# Editing a minibinder against a bacterial MmcQ/YjbR family DNA-binding protein

Target sequence: MEEVRVAALSMPKTIEDRPFGEEIVVYRIFDKKGPIFSMISEEKSILNVRVPSDFFEISDTIDGITPLRIWKNWISVDLKTVRRKQEVKDLVYESWYEVAENLPRGKRKLLNLE

Starting binder: MSDEEIIKIIKEAIKKSNFGELTAIEIEILTGGVLYVIKRAKNEEEEKEVAKEFEGDLKKKVLELLKAVKKAIKNN

Here is the predicted structure of the unmutated complex.
Amino acid sequence: MEEVRVAALSMPKTIEDRPFGEEIVVYRIFDKKGPIFSMISEEKSILNVRVPSDFFEISDTIDGITPLRIWKNWISVDLKTVRRKQEVKDLVYESWYEVAENLPRGKRKLLNLE
Amino acid sequence: MSDEEIIKIIKEAIKKSNFGELTAIEIEILTGGVLYVIKRAKNEEEEKEVAKEFEGDLKKKVLELLKAVKKAIKNN
């Protein structure tokens, strides 16, 4: 769990927030108005991240992964069934890139993605 | 009205919704999202602006639930 938080906070301009109360910690790009790229429930041992559409469409076939019905292209990762810590960290890194790539050009420049 | 009372109303609205079977984490995300908008928006225009953070389907579901929650609060 701590390595997931470290992975999220290692990404450019990341901040930590608790907009939904005490259970869910979110990680945003820029500030408290910035887009969310990951969410963690320690109580439920779940990580939520954004993924590419083609991965989202097959995500229900992967052990320990469930697509969210309430948010297209987001998945829940059951941290009790995940085999390797690096795979979980890579999902966090990739979620940051997915979210950042959908930002306007000016904001992408602030992240050195242009 | 206390946050506990509002949360109870939100969760009841989720149960009455046509969103299908939701997991526990999905219920918490929706509940938190609706509460987030309620605490930050003073009118309908601000509700839409605040809800932009949720993008796409989540935004739509949060705003739909908010309508039901506001009716329930008004009737109390």
């Amino acid at each position: 769990m701590e390595e997931v938080r470290v992975a999220a906070l290692s990404m450019p301009k990341t901040i930590e927030d608790r907009p939904f109360g005490e259970e869910i910690v979110v990680y945003r790009i820029f500030d408290k108005k910035g887009p969310i790229f990951s969410m963690i429930s320690e109580e439920k041992s779940i990580l939520n991240v954004r993924v590419p559409s083609d991965f989202f469409e097959i995500s229900d076939t992967i052990d320990g992964i469930t697509p969210l019905r309430i948010w297209k292209n987001w998945i829940s990762v059951d941290l009790k069934t995940v085999r390797r810590k690096q795979e979980v960290k890579d999902l966090v890194y990739e979620s940051w890139y997915e979210v950042a790539e959908n930002l306007p050009r000016g904001k992408r420049k602030l992240l050195n993605l242009e | 009205m206390s946050d506990e009372e509002i949360i109870k109303i939100i969760k009841e609205a989720i149960k009455k919704s046509n969103f299908g079977e939701l997991t526990a984490i999905e219920i918490e995300i929706l509940t938190g999202g609706v509460l987030y908008v309620i605490k930050r928006a003073k009118n309908e225009e601000e509700e839409k602006e605040v809800a932009k953070e949720f993008e796409g389907d989540l935004k739509k579901k949060v705003l739909e639930l908010l309508k039901a929650v506001k009716k329930a609060i008004k009737n109390n």

Every structure and binding outcome here is a computed prediction, and none has been measured.

## Trial 1: Ala24→Pro/Ile25→Phe

In binder helix 2, Ala24 touches the target's Lys44, and Ile25 rests against target Ile24, Lys44 and Ile46. I'd call this pair a loser for predicted binding, so the starting design remains the incumbent. The variant has no reliable pose. Phenylalanine may be too bulky here, though the proline could contribute.

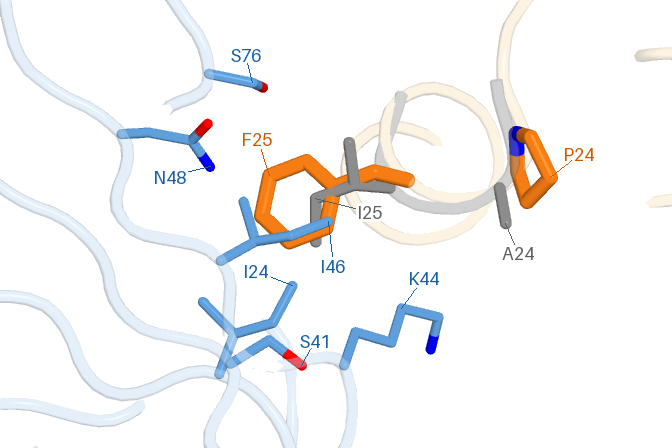
Ala24→Pro/Ile25→Phe near target Ile24, Lys44 and Ile46, with old side chains gray, new ones orange and target residues blue. These views use one predicted model apiece and draw its polar contacts as dashes; only those that persist from model to model count as bonds in the text.

## Trial 2: Ala24→Pro/Glu55→Asp

Binder Ala24 touches target Lys44, while Glu55, in a binder loop, hydrogen-bonds through its backbone to target Trp71. Predicted affinity: no real departure from the incumbent, which stays. Pro24 keeps the Lys44 contact, Asp55 trades its hydrogen bond for a salt bridge with target Arg50, and binder Ile29 reaches target Leu68. These exchanges may roughly cancel.

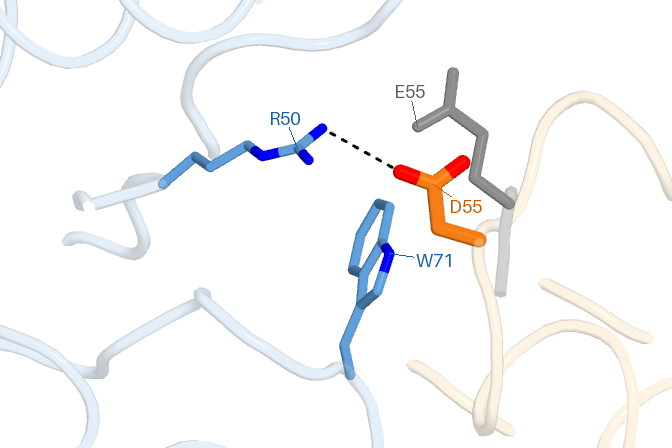
Glu55→Asp with target Arg50 and Trp71.

## Trial 3: Ile25→Lys/Leu30→Phe

Both positions lie in binder helix 2, where Ile25 meets target Ile24, Lys44 and Ile46, and Leu30 meets target Ile70. This variant is one to drop; it is predicted to bind far worse. No dependable complex emerges. Lysine may be repelled by target Lys44, and phenylalanine may crowd Ile70.

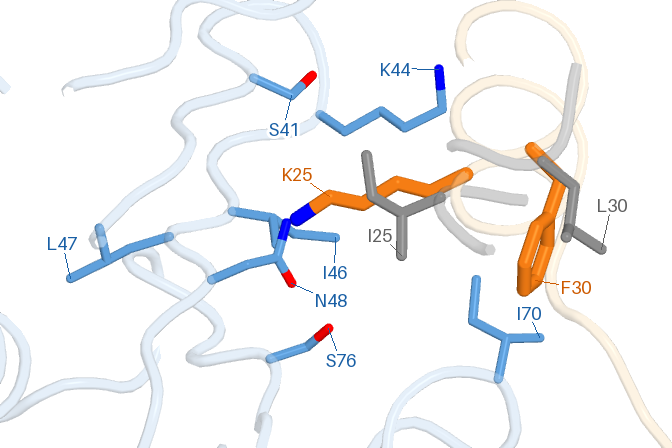
Ile25→Lys/Leu30→Phe laid onto the incumbent's pose, near target Lys44, Ile46 and Ile70.

## Trial 4: Leu22→Phe/Glu26→Asp

The binder's loop residue Leu22 leans on target Ile70. Glu26, in helix 2, touches target Leu68 and Ile70 and hydrogen-bonds to the Arg69 backbone. I'd call these edits a loss for modelled binding. The variant's placement is uncertain, but the shorter aspartate plausibly struggles to reach that backbone, and a rigid ring may fit poorly in leucine's place.

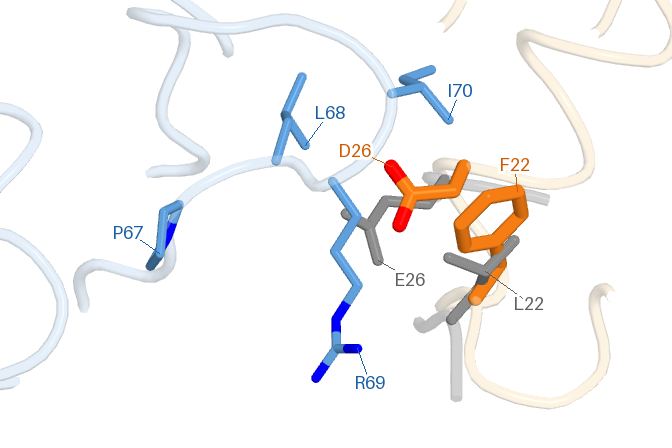
Leu22→Phe/Glu26→Asp beside target Leu68, Arg69 and Ile70.

## Trial 5: Glu28→Gln

Glu28, in binder helix 2, sits close to another negative charge, the target's Glu23. Expected affinity: about level with the incumbent, so the edit is not kept. Gln28 hydrogen-bonds to target Glu23 and Lys44 and touches Ile24, while binder Ile29 gains target Phe20. Replacing an acid with an amide should relieve repulsion, yet these attractive contacts bring no evident benefit.

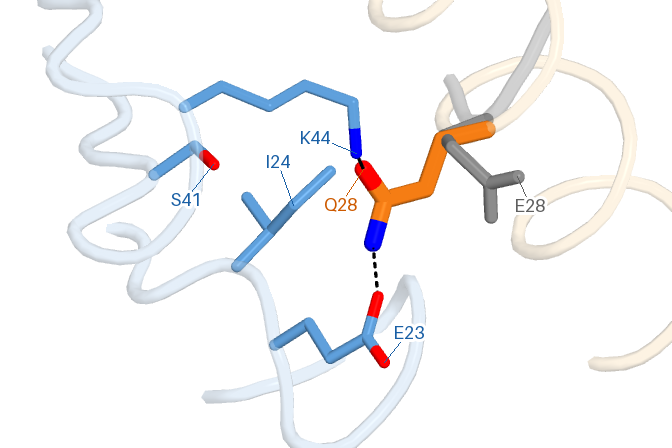
Glu28→Gln among target Glu23, Ile24 and Lys44.

## Trial 6: Leu22→Asp/Ala24→Gly

Binder Leu22 covers target Ile70, and Ala24 touches target Lys44. The variant is a drop, with weaker predicted binding. It cannot be placed on the target with confidence. Aspartate probably makes a poor partner for a hydrophobic side chain, and flexible glycine may loosen helix 2.

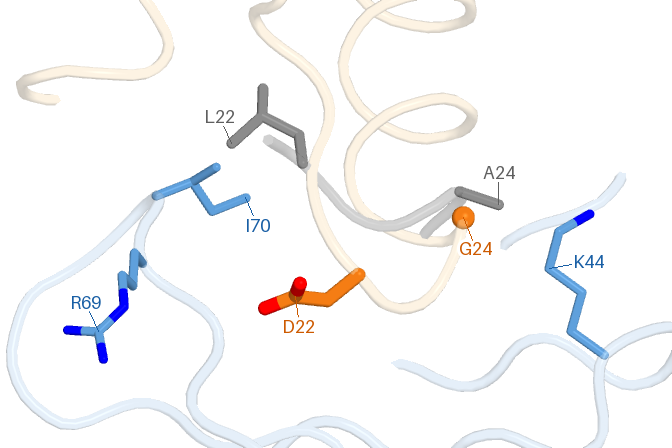
Leu22→Asp/Ala24→Gly with target Lys44, Arg69 and Ile70.

## Trial 7: Asn18→Pro/Ala24→Pro

Asn18 lies in a binder loop with no consistent target contact, while Ala24 meets target Lys44. I'd call this pair a winner for predicted binding, and it becomes the incumbent.

Pro18 also lacks a steady partner, and Pro24 keeps Lys44. Binder Ile29 gains target Phe20, while binder Ile25 loses target Ile46. Proline restricts backbone motion, so the pair may stiffen the loop and the start of helix 2. Neither proline is tested alone, so neither takes sole credit.

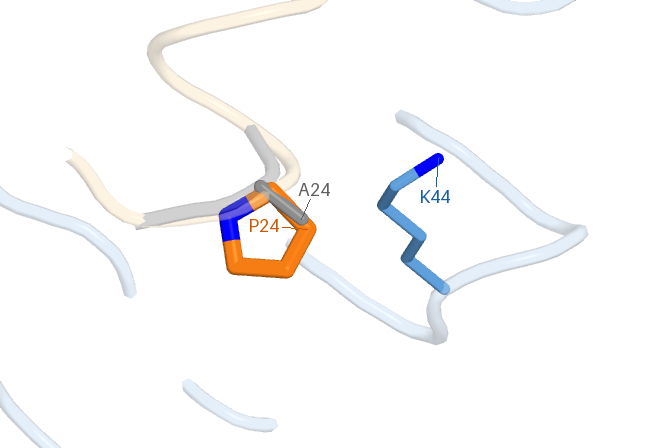
Ala24→Pro beside target Lys44.

## Trial 8: Glu21→Asp/Gly32→Tyr

The backbone of binder loop residue Glu21 hydrogen-bonds to target Arg69, and Gly32, in helix 2, grazes target Pro19 and Phe20. Computed affinity: a decline from the incumbent. Asp21 keeps the bond, Tyr32 lies against target Phe20 and Gly21, and binder Ile25 regains target Ile46. The added contacts do not explain the loss, although tyrosine may crowd the target loop.

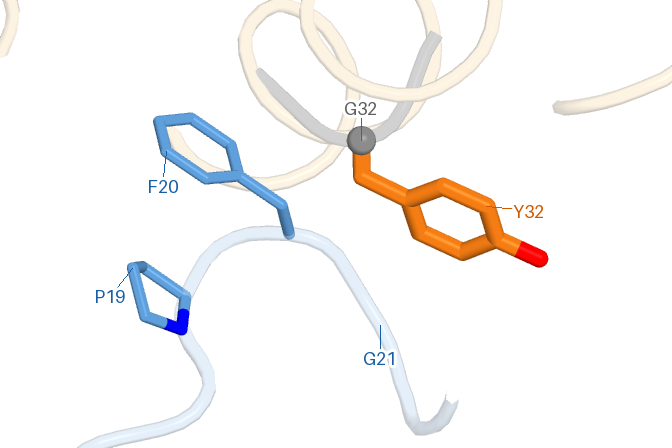
Gly32→Tyr with target Pro19, Phe20 and Gly21.

## Trial 9: Lys61→Gln

Lys61, in binder helix 4, rests on target Ile70. The Lys61→Gln variant is dropped; it is expected to bind worse. Gln61 makes no lasting contact, and the backbone-to-backbone hydrogen bond between binder Leu58 and target Ile70 disappears. Lysine's long hydrocarbon stem probably supplies packing that holds these backbones together.

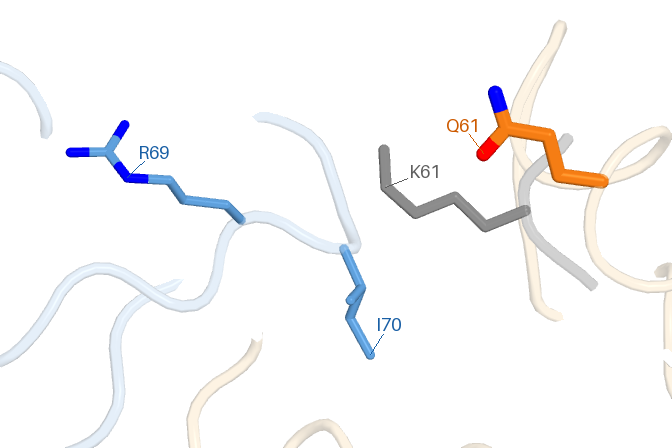
Lys61→Gln near target Arg69 and Ile70.

## Trial 10: Ile29→Met/Glu53→Phe

Ile29, in binder helix 2, touches target Phe20, Met39 and Ile70. Glu53, in helix 3, forms a salt bridge with target Arg28. I'd call this pair a heavy loser for predicted binding.

Met29 leaves Phe20 and adds target Leu68 and Trp71, while Phe53 gives up the bridge and also meets Trp71. Binder Phe54 moves from target Phe20 to Ile70, which binder Leu22 and Leu30 no longer touch. The new hydrophobic side chains seem to disrupt the existing packing.

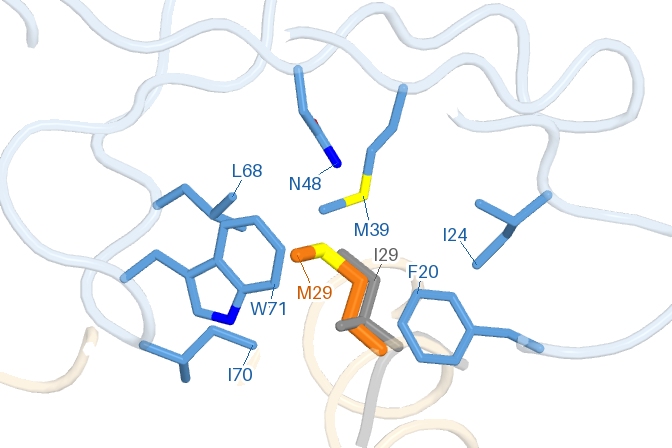
Ile29→Met among target Phe20, Met39, Leu68, Ile70 and Trp71.

## Trial 11: Glu26→Lys/Lys61→Ser

Binder Glu26 lies along target Leu68, Arg69 and Ile70, bonding to the Arg69 backbone, and binder Lys61 also touches Ile70. Predicted affinity: a steep decline from the incumbent. No trustworthy pose results. Reversing the charge near Arg69 while shortening residue 61 probably weakens two holds on the same target loop.

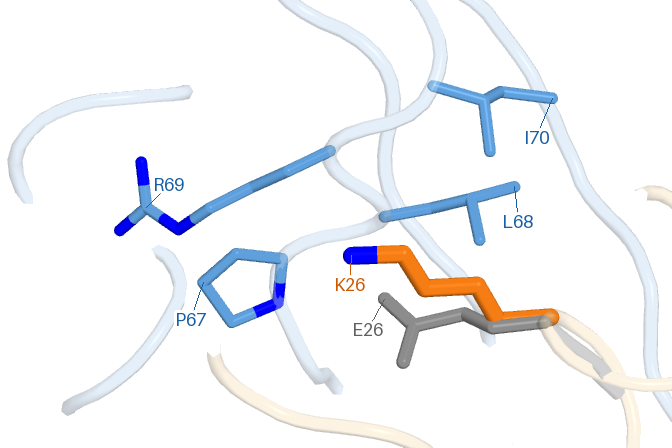
Glu26→Lys beside target Leu68, Arg69 and Ile70.

## Trial 12: Glu28→Leu/Asp57→Leu

Binder Glu28 contacts target Glu23 and Ile24, while Asp57, in helix 4, only brushes target Ile70, Trp71 and Lys72. This variant is one to discard; its modelled binding is worse. Leu28 keeps both neighbours without the charge repulsion, and Leu57 settles on Ile70. The contacts leave the decline unexplained, though these sites may prefer polar side chains.

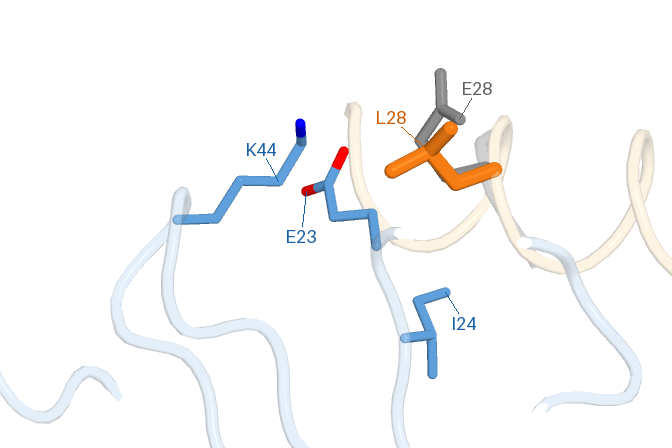
Glu28→Leu with target Glu23, Ile24 and Lys44.

## Trial 13: Glu26→Gln/Gly32→Val

In binder helix 2, Glu26 bonds to the target's Arg69 backbone, and Gly32 skims target Pro19 and Phe20. I'd call these edits a large loss for expected binding.

The binder shifts: Gln26 bonds to the backbone of target Leu68 instead, and Val32 meets target Phe20, Ile36, Met39 and Trp71. Other contacts form, but binder Glu21, Leu22 and Pro24 lose target Arg69, Ile70 and Lys44, respectively. Added bulk, altered hydrogen bonding or both may push the helix out of position.

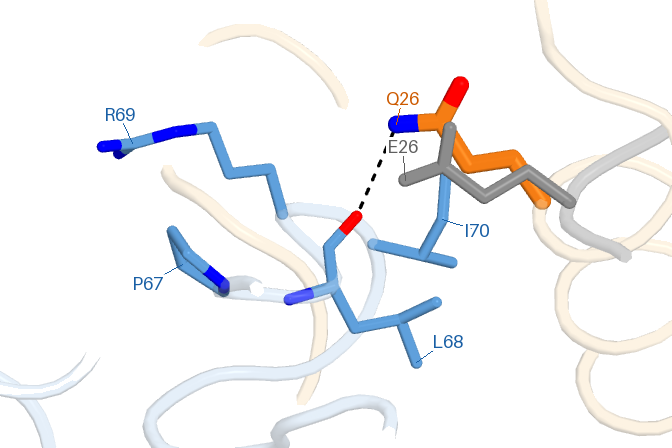
Glu26→Gln near target Leu68, Arg69 and Ile70.

## Trial 14: Glu26→Gln/Leu58→Ala

Binder Glu26 holds the target's Arg69 backbone. Leu58, in helix 4, touches target Phe20 and Trp71 and shares a backbone hydrogen bond with Ile70. Computed affinity: far below the incumbent. The variant finds no convincing pose. Alanine probably leaves a gap beside the aromatic rings, although every variant that replaces Glu26 also fares worse.

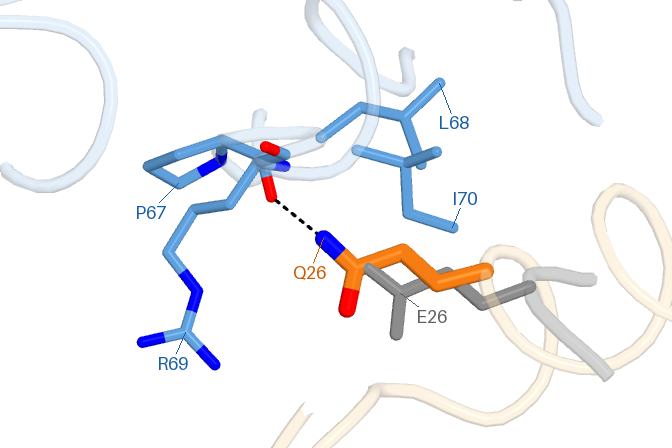
Glu26→Gln with target Pro67 through Ile70.

## Trial 15: Glu28→Gln/Val37→Ile

In binder helix 2, Glu28 lies against target Ile24 and the like-charged Glu23, while Val37 has no regular target partner. This variant is a keeper; it is predicted to bind far better and becomes the incumbent.

Gln28 hydrogen-bonds to target Glu23 and Lys44 and still touches Ile24, while Ile37 stays off the interface. Binder Glu49 gains a salt bridge with target Lys33, binder Ile25 trades target Ile24 for Ile46, and Pro24 releases target Lys44. Binder Glu53 loses its bridge to target Arg28 and approaches the like-charged Asp17.

Glu28→Gln alone is neutral on the starting design, so charge relief is an incomplete explanation. Ile37 may adjust the binder's internal packing, or glutamine may help only alongside it or the prolines.

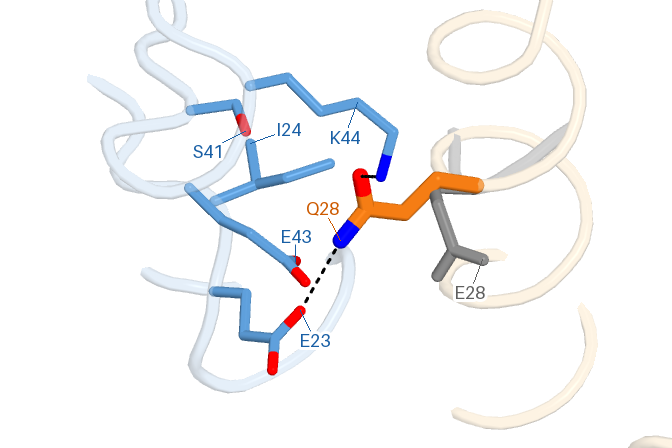
Glu28→Gln among target Glu23, Ile24 and Lys44.

## Trial 16: Val62→Ile

Val62, in binder helix 4, makes no persistent contact with the target. I'd call Val62→Ile a winner for modelled binding, and it joins the incumbent. Ile62 only just reaches target Phe20. So faint a contact explains little, but the extra carbon may fill space behind the interface.

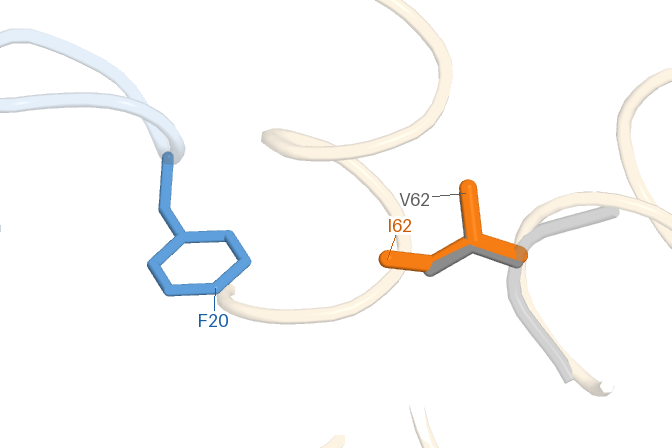
Val62→Ile near target Phe20.

## Trial 17: Ile29→Met/Glu53→Gln

Binder Ile29 touches target Phe20, Met39 and Ile70. Binder Glu53 now sits near target Asp17, forms a salt bridge with Lys32 and bonds through its backbone to Arg28. Predicted affinity: no clear departure from the incumbent, which stays.

Met29 keeps its partners and adds target Leu68 and Trp71. Gln53 retains only the backbone bond. Elsewhere helix 2 gains contacts, but its Tyr36 loses a hydrogen bond to target Lys32. Methionine appears tolerable, which casts suspicion on Phe53 in trial 10, although the incumbents differ.

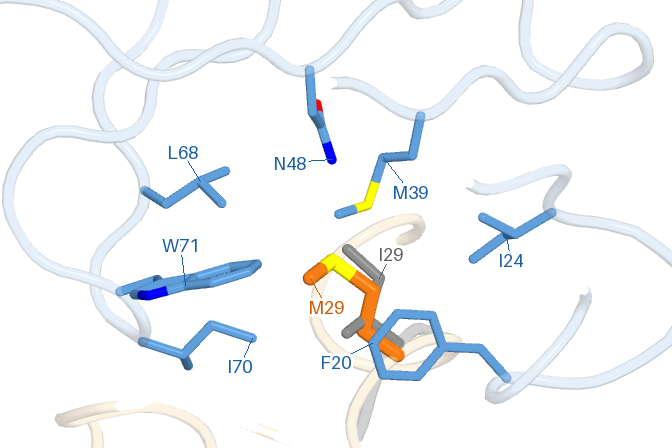
Ile29→Met with target Phe20, Met39, Leu68, Ile70 and Trp71.

## Trial 18: Glu21→Gln/Gln28→Asn

Binder Glu21 bonds through its backbone to target Arg69, while Gln28 touches target Ile24 and hydrogen-bonds to Lys44. The variant brings no real gain or loss in predicted binding and is not kept. Gln21 merely grazes Arg69, and Asn28 bonds to target Glu23 instead. New contacts may compensate: binder Pro24 and Ile25 regain target Lys44 and Ile24, and binder Glu26 bonds to the target's Ile70 backbone.

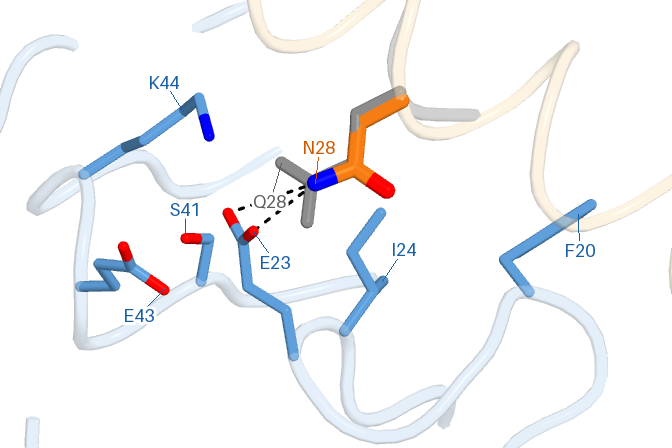
Gln28→Asn near target Glu23, Ile24 and Lys44.

## The final design

The overall best is the trial 16 design, which carries Asn18→Pro/Ala24→Pro/Glu28→Gln/Val37→Ile/Val62→Ile. It is predicted to bind far better than the start, through a confidently modelled interface.

Final binder: MSDEEIIKIIKEAIKKSPFGELTPIEIQILTGGVLYIIKRAKNEEEEKEVAKEFEGDLKKKILELLKAVKKAIKNN

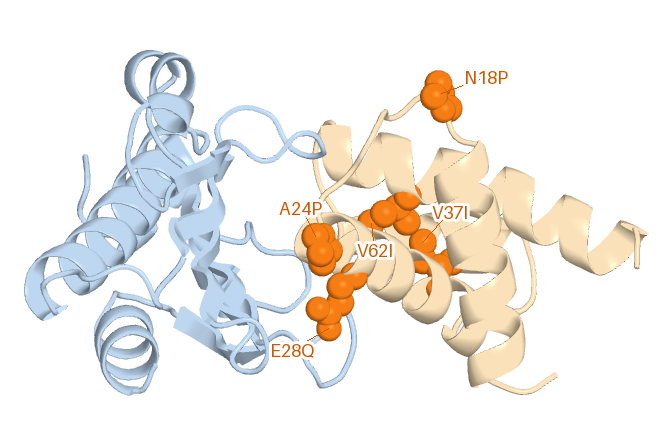
The final complex, with the target pale blue, the binder pale orange and side chains that differ from the start as orange spheres.

## What this target wants from a binder

The predictions favor hydrophobic coverage of the target's Phe20, Ile70 and Trp71. Binder Leu22, Ile29, Leu30, Leu58 and Lys61 surround Ile70, while the binder's aromatic Tyr36 and Phe54 meet the target loop at Pro19 and Phe20. Binder Ile25 supplies an aliphatic side chain against target Lys44 and Ile46.

Among the binder's polar positions, they favor glutamate at 26, bonded to the target's Arg69 backbone, and accept a neutral amide at 28, beside target Glu23. Binder Glu49 and Glu53 pair with target Lys33 and Lys32, though the charge at 53 appears dispensable. Prolines at binder positions 18 and 24 and isoleucines at 37 and 62 accompany the gains, suggesting that support behind the interface matters too.

The predictions disfavor Lys61→Gln in the binder. With less certainty, because the edits come in pairs, they also argue against replacing Glu26, shrinking Leu58, enlarging Gly32, placing an aromatic ring at 22, 25, 30 or 53, or putting a charge at 22 or 25. Extra contacts alone are a poor guide to predicted binding.